User: What chemical problem does this site on the crossover junction endodeoxyribonuclease RuvC, from a candidate division WOR-3 bacterium, pose for a nanobody?

Target: MRILGLDPGIARTGYAFIENGKCLSFGIIKTDKNKSLNERIFFIVKKIEKLINNKKPQFCVIETFFFKLTTAKSIIFSLHLRGAIFYLLTKKKIPVVEVTPTKVKLAICGNGRAAKRQIKYMIKKIFNLEDRLNEDSADALAVAYTGYKEIQTEHYLKK

Starting nanobody: QVQLVESGGGPVEAGGSLRLSCAASGRTDDILALAWFRQAPGKEREFLSVLFLSPDFTSIADSVKGRFTMSRDPAKITVYLQMNGLKPEDTAVYYCAARRSYFLGSIRDASGYDDWGQGTQVTVSS

This is the structural model for those sequences.
């Protein structure tokens, strides 16, 4: 079972692929801040579509959106991007599993109040990763792993 | 509209087995997943298992793992819950639920399911 984890952001979108509890790949999609919102969304969605066509994930995992941004512009941009991603996933018939930050903290650290630094540390340990994990990729990978634990079968639990 | 009809409940002795079925009818094209929940007297609904129709994938709760198995009929929108080694604490009303949204939320929370059956009673005697 292959899972795509996403951490959407207009400037930087993190992604990670997990198969059977093991990390296949991860990365970041960066946009040009000098491009319009529509051009940046188009670029992100095209990159995600290419990744989906290549890796063929069975599920996509995304973190729940929260209205903690302080500017209306930032909120609007985040919602537009998420809508475009959901359209793509629906078109590709990929089920979406949404996870909360508390569920991510519980799944990764066993503690719903875990600090961000603890999450990154545990992700490196879980996937036996070294120096190549940046913060955006770590978040996408944590989201993917949390969805994997939510979805996983009995077969994977025994190992 | 999706209609869900559970069947196969009834009385059973401890250690026995039952097979529940849930038949879906109506607008079944949009069904993403089918799940089993149960509700014992005085308790909240408990998640048991979910089967995704595409991809064909099943998840089962730790509390019933090894005793309960969820499966489907490949020819129609019908799912089954095979219950083995039944105990008196398995006595409950068993519900089938359907999720039609691609934006699922938690697969284990009852609030994420759009349509519900009427339930079928399972009573396990000691």
């Amino acid at each position: 079972m292959r899972i795509l984890g996403l951490d959407p952001g207009i400037a930087r979108t993190g992604y990670a692929f997990i198969e059977n509890g093991k990390c296949l790949s991860f990365g970041i999609i960066k946009t040009d801040k000098n491009k319009s919102l529509n051009e940046r969304i188009f670029f992100i969605v095209k990159k995600i579509e290419k990744l989906i066509n290549n890796k063929k994930p069975q599920f996509c995992v995304i973190e729940t959106f929260f209205f903690k941004l302080t500017t209306a512009k930032s909120i609007i941009f985040s919602l537009h991007l998420r809508g475009a991603i959901f359209y793509l996933l629906t078109k590709k018939k990929i089920p979406v599993v949404e996870v909360t930050p508390t569920k991510v903290k519980l799944a990764i650290c066993g503690n719903g109040r875990a600090a961000k630094r603890q999450i990154k540390y545990m992700i490196k340990k879980i996937f036996n990763l070294e120096d190549r994990l940046n913060e955006d990729s770590a978040d996408a990978l944590a989201v993917a792993y949390t969805g994997y634990k939510e979805i996983q079968t009995e077969h994977y639990l025994k190992k | 509209q999706v209609q869900l009809v559970e069947s196969g409940g009834g009385p059973v002795e401890a250690g026995g087995s039952l097979r529940l079925s849930c038949a879906a009818s109506g607008r079944t094209d949009d069904i993403l997943a089918l799940a089993w929940f149960r509700q014992a007297p005085g308790k909240e609904r408990e998640f048991l298992s979910v089967l995704f129709l595409s991809p064909d994938f099943t998840s089962i709760a730790d509390s019933v793992k090894g005793r309960f198995t969820m499966s489907r009929d490949p020819a129609k929108i019908t799912v089954y819950l095979q219950m083995n080694g039944l105990k008196p604490e398995d006595t409950a009303v068993y519900y089938c639920a359907a999720r039609r949204s691609y934006f699922l939320g938690s697969i284990r929370d009852a609030s994420g399911y759009d349509d519900w059956g009427q339930g079928t009673q399972v009573t396990v005697s000691s």

Advisor: The binder has to cover nonpolar side chains while satisfying nearby backbone groups and charges. Its CDR3 starts against the target strand around V96, while CDR2 reaches target F59 and I151. Numbering runs sequentially along each chain, with no antibody scheme. All structures and changes in binding here are predictions, not measurements.

User: The first mutant is F57→Y + S59→E, in CDR2. Binder F57 touches target M1, F59 and I151 through T153, and S59 hydrogen-bonds to the backbone of I151 and Q152.

Advisor: The calculation disfavors it, so the start remains the incumbent. No reliable binding arrangement emerges. A long, charged glutamate may be a poor substitute for serine beside backbone, though the edits are not separated.

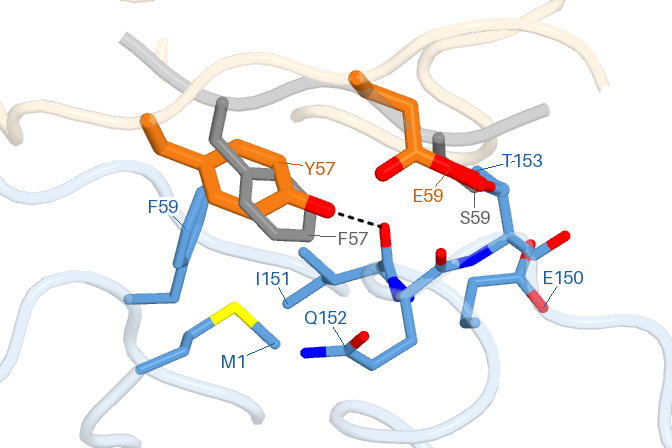
F57→Y + S59→E near target M1, F59 and E150 through T153, with old side chains gray, new ones orange and target residues blue. The close-ups each come from a single predicted structure, whose polar contacts are dashed; the text follows the consensus of the predictions, so the two can differ.

User: What about S59→N + I107→M? Binder S59 has those backbone bonds, and I107 in CDR3 rests on target E150 and I151.

Advisor: This is disfavored too, and its placement is uncertain. With both serine replacements faring poorly, position 59 may prefer a small side chain, but methionine could share the blame.

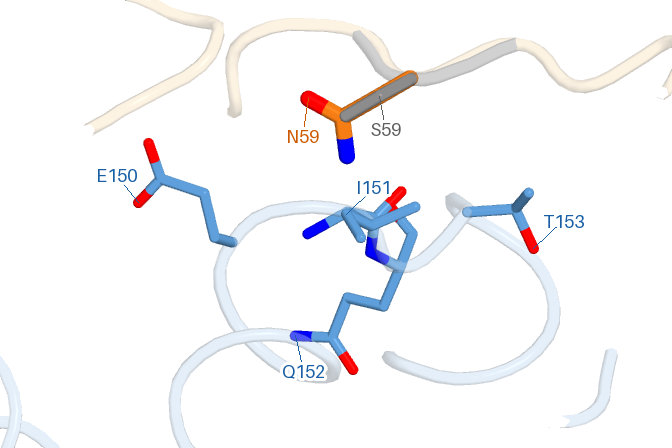
S59→N, laid onto the incumbent's pose, near target E150 through T153.

User: Next is P55→L + T58→N in CDR2. Binder P55 meets target Q58, F59 and P95, while T58 only grazes T153.

Advisor: The pair is disfavored by the calculation and has no dependable pose. Leucine may be too bulky for the space proline occupies.

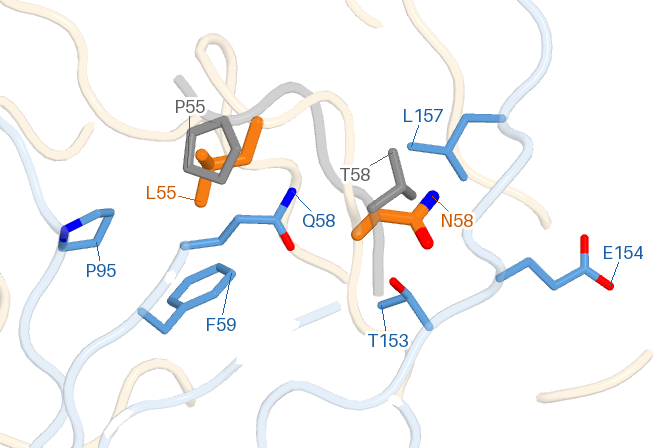
P55→L + T58→N near target Q58, F59, P95 and T153.

User: And D56→G + F57→Y? Binder D56 has no lasting contact, and F57 lies against target M1, F59 and I151 through T153.

Advisor: The calculation favors this mutant, which becomes the incumbent. Y57 keeps M1, F59 and T153 and hydrogen-bonds to target Q58, while G56 brushes E154 and Y156. Binder G105 gains a backbone bond to target V96, though L32 and P55 leave P95. The hydroxyl may help, or glycine may let the loop settle. Tyrosine's earlier showing could therefore reflect its glutamate partner.

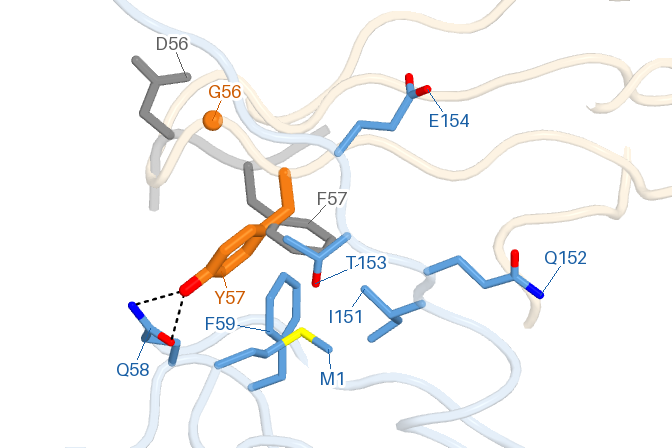
D56→G + F57→Y near target M1, Q58, F59 and I151 through E154.

User: Consider Y57→F + G105→L. Binder Y57 has that bond to target Q58, and G105 in CDR3 pairs its backbone with V96 and E98.

Advisor: It is strongly disfavored, with no trustworthy geometry. The hydroxyl is gone, and leucine may crowd a place where the two backbones approach closely.

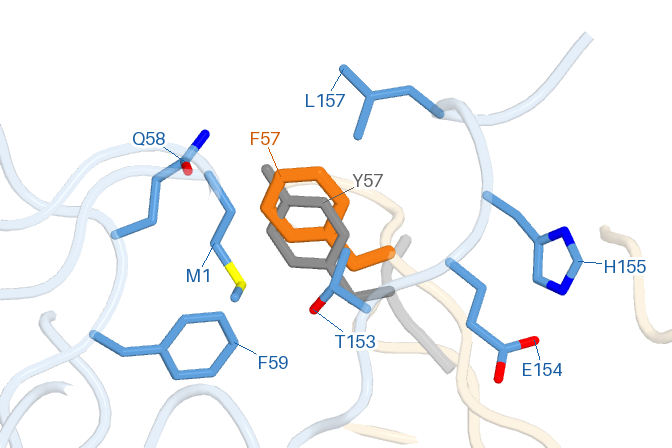
Y57→F near target M1, Q58, F59 and T153.

User: How does F52→R + Y102→F fare? Binder F52 in CDR2 touches target F59 and I151. Y102 in CDR3 contacts T90, K93 and P95 and shares a backbone bond with V96.

Advisor: The calculation disfavors it heavily and cannot place it with confidence. Burying arginine's charge against nonpolar residues is a plausible cost, although the lost tyrosine hydroxyl may also matter.

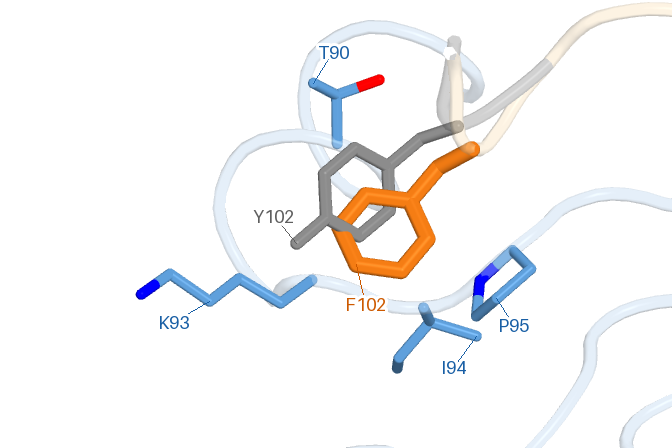
Y102→F, laid onto the incumbent's pose, near target T90, K93, I94 and P95.

User: Then L32→A + F52→I? Binder L32 in CDR1 now lacks steady contact, and F52 sits on target F59 and I151.

Advisor: This one is strongly favored and takes over as incumbent. The pose shifts, with I52 meeting target P95 and A32 making no stable contact. Binder Y57 gives up M1 and its Q58 bond for a bond to the I151 backbone. S54 bonds to the backbone of target K93, and S59 trades the E150 backbone for E154. A smaller residue at 52 may permit this reseating, but alanine could contribute indirectly.

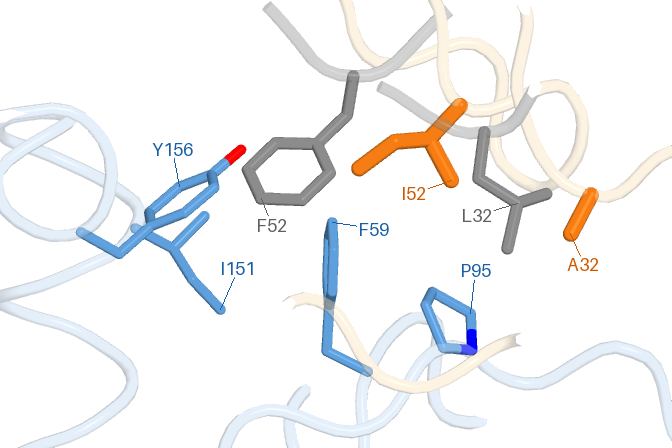
L32→A + F52→I, with target F59, P95, I151 and Y156.

User: What of I52→Y + L104→I? Binder I52 touches target P95. L104 in CDR3 nestles among F59, P95, V97 and Y156, with a backbone bond to V96.

Advisor: The mutant is disfavored by a wide margin. Y52 reaches F59 and P95, but I104 keeps only the backbone bond. The pose moves, and binder Y57 and S59 lose their bonds to target I151 and E154. Isoleucine branches nearer the backbone and may fit less well than leucine, while the ring at 52 may displace CDR2.

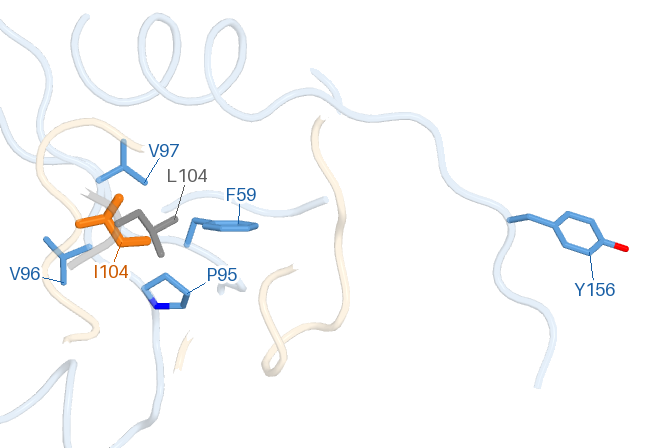
L104→I near target F59, P95, V96, V97 and Y156.

User: Take L104→Q + R108→D. Binder L104 fills that nonpolar patch, while R108 in CDR3 touches target L157 and K158 and bonds to the L157 backbone.

Advisor: The calculation strongly disfavors this, leaving the binding mode unresolved. Glutamine would bring a polar amide into greasy surroundings, and aspartate cannot donate arginine's hydrogen bond. Either might be costly.

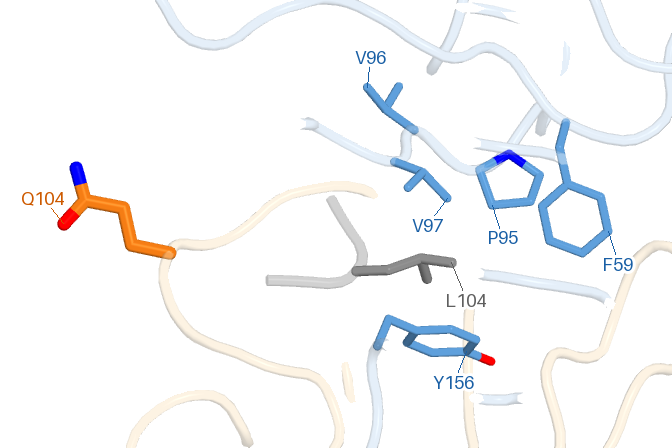
L104→Q, laid onto the incumbent's pose, near target F59, P95, V97 and Y156.

User: And Y102→F + F103→S? Binder Y102 lies along target T90, K93 and P95, and its neighbor F103 covers F86, V96 and E98.

Advisor: It is sharply disfavored, without a credible pose. Serine probably leaves the surface under F103 uncovered. Y102→F again comes with another edit, so its own effect stays unknown.

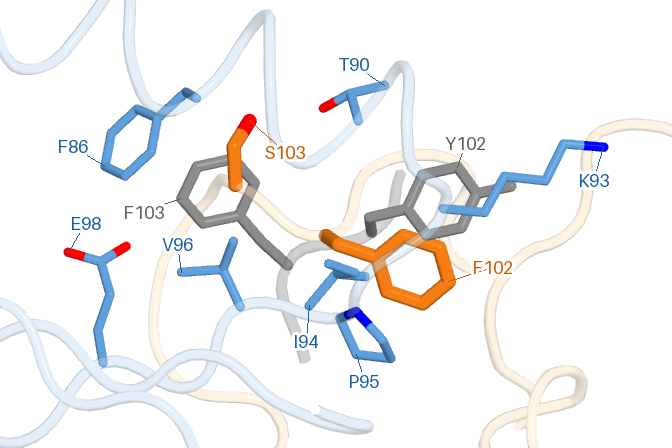
Y102→F + F103→S near target F86, T90, K93, P95, V96 and E98.

User: Suppose it is Y57→F + F103→W. Binder Y57 touches target F59, I151 and Y156 and bonds to the I151 backbone. F103 still covers F86, V96 and E98.

Advisor: The calculation disfavors it. W103 retains those neighbors, adds target I62 and hydrogen-bonds to E98. However, the pose shifts: F57 touches only M1 and F59, and binder S54 and S59 lose their bonds to K93 and E154. Tryptophan's extra contacts apparently do not offset the rearrangement, which either edit could cause.

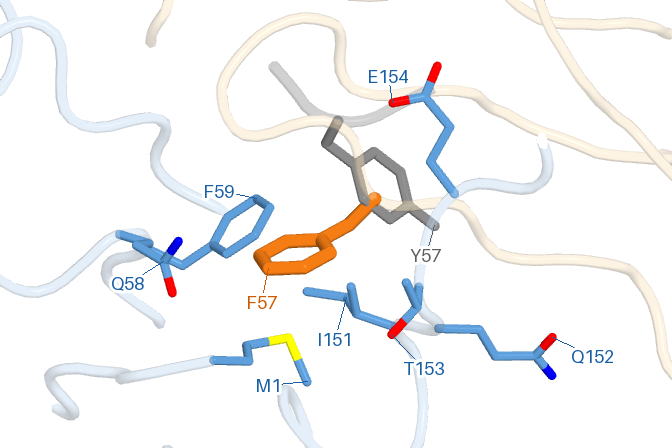
Y57→F near target M1, Q58, F59 and I151.

User: What happens with P55→A + S106→G? Binder P55 contacts target Q58, F59 and P95, while S106 in CDR3 now has no consistent partner.

Advisor: This is favored by the calculation and is the new incumbent. A55 touches F59, and its backbone hydrogen-bonds to Q58. Binder I52 gains target F59, S54 rests against K93, and G106 has no steady contact. Unlike proline, alanine has a backbone NH, and it is small, which may explain the fit. Glycine's flexibility could also contribute.

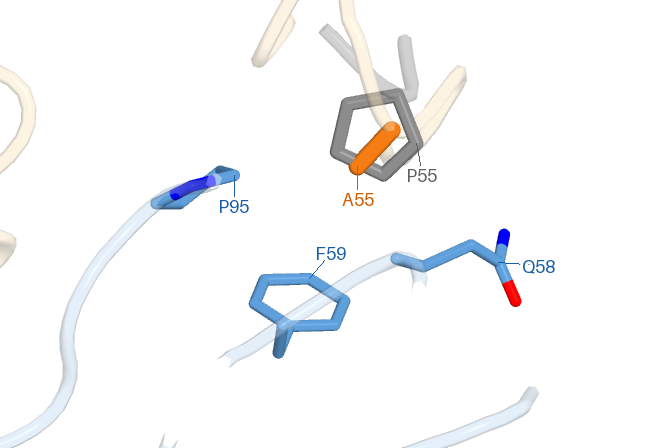
P55→A near target Q58, F59 and P95.

User: How about A55→T + L104→F? Binder A55 has its bond to target Q58 and contact with F59, and L104 sits among F59, P95, V97 and Y156.

Advisor: The calculation disfavors it strongly. T55 touches Q58, F59 and P95 without the hydrogen bond. F104 keeps P95 and meets V96, retaining that backbone bond, but loses F59, V97 and Y156. As the pose shifts, binder D62 loses a salt bridge to target K158, and R108 its bond to L157. The added bulk may not fit at either position.

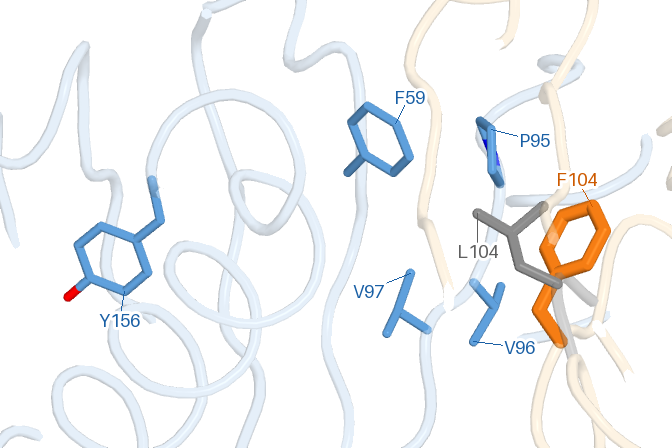
L104→F near target F59, P95, V96, V97 and Y156.

User: What about T58→I + R100→Y? Binder T58 only skims target E154, and R100 in CDR3 has no regular contact.

Advisor: It is neither favored nor disfavored to any real degree, so the incumbent stays. Neither new residue engages the target steadily, which probably explains the indifference. Binder D29 gains a backbone bond to target K93, while I52 loses F59.

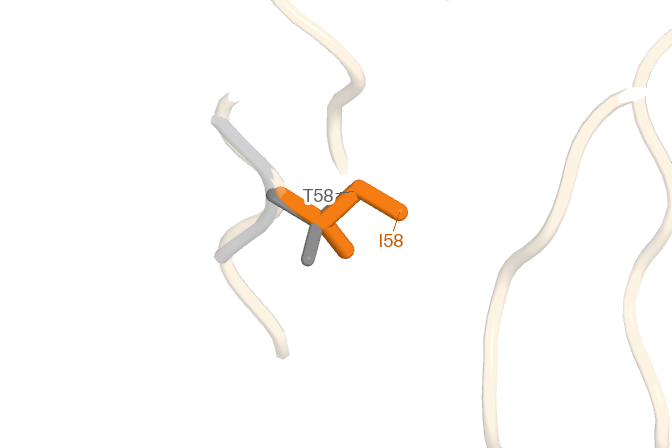
T58→I, with no target residue close enough to be drawn.

User: And I52→L + Y102→G? Binder I52 touches target F59 and P95. Y102 contacts T90, K93 and P95 and pairs with the V96 backbone.

Advisor: This mutant is heavily disfavored. L52 keeps the same neighbors, but G102 retains only the backbone bond. Small gains elsewhere, binder D29 with target K93 and S59 with L157, do not compensate. Losing the aromatic ring is the likelier cause, and glycine may also loosen the loop.

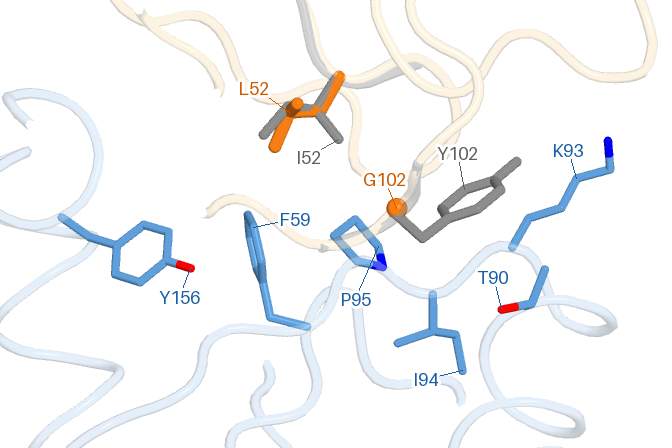
I52→L + Y102→G near target F59, T90, K93, P95 and Y156.

User: Which design comes out best overall?

Advisor: The incumbent carrying L32→A + F52→I + P55→A + D56→G + F57→Y + S106→G. The calculation favors it strongly over the start, with moderate confidence in its interface.

Final nanobody: QVQLVESGGGPVEAGGSLRLSCAASGRTDDIAALAWFRQAPGKEREFLSVLILSAGYTSIADSVKGRFTMSRDPAKITVYLQMNGLKPEDTAVYYCAARRSYFLGGIRDASGYDDWGQGTQVTVSS

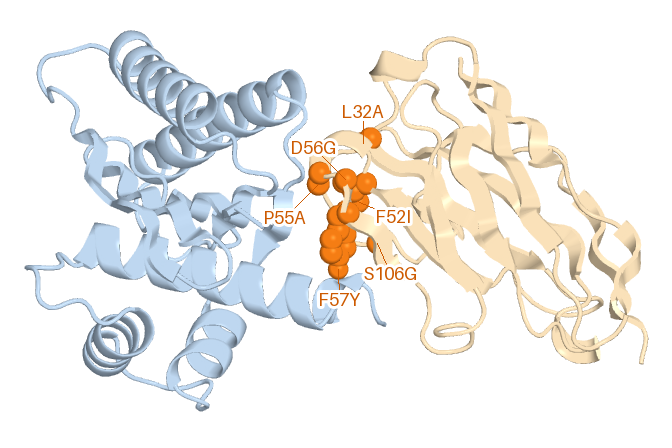
The whole final complex, with the target pale blue, the binder pale orange and side chains that differ from the start as orange spheres.

User: So what does this target want from a binder?

Advisor: Every edit comes paired, so single-position preferences are inferences. The predictions favor a CDR3 whose backbone pairs with target V96 through binder Y102 and L104. They favor aromatic rings at 102, against target T90, K93 and P95, and at 103, over F86, V96 and E98. Leucine suits 104, among target F59, P95, V97 and Y156, and glycine is best kept at 105.

In CDR2, they favor isoleucine at 52 and alanine at 55 beside target F59, and tyrosine at 57, following G56, to bond with the I151 backbone. Around the rim, binder S54 bonds to target K93 and S59 to E154, while D62 and R108 form salt bridges with K158 and E154, respectively.

The predictions argue against charged or aromatic residues at 52, bulk at 55 or 105, larger replacements for S59, and removing the hydroxyl at 57 or the rings at 102 and 103. At 104, mutants with polar, aromatic or differently branched side chains are all strongly disfavored.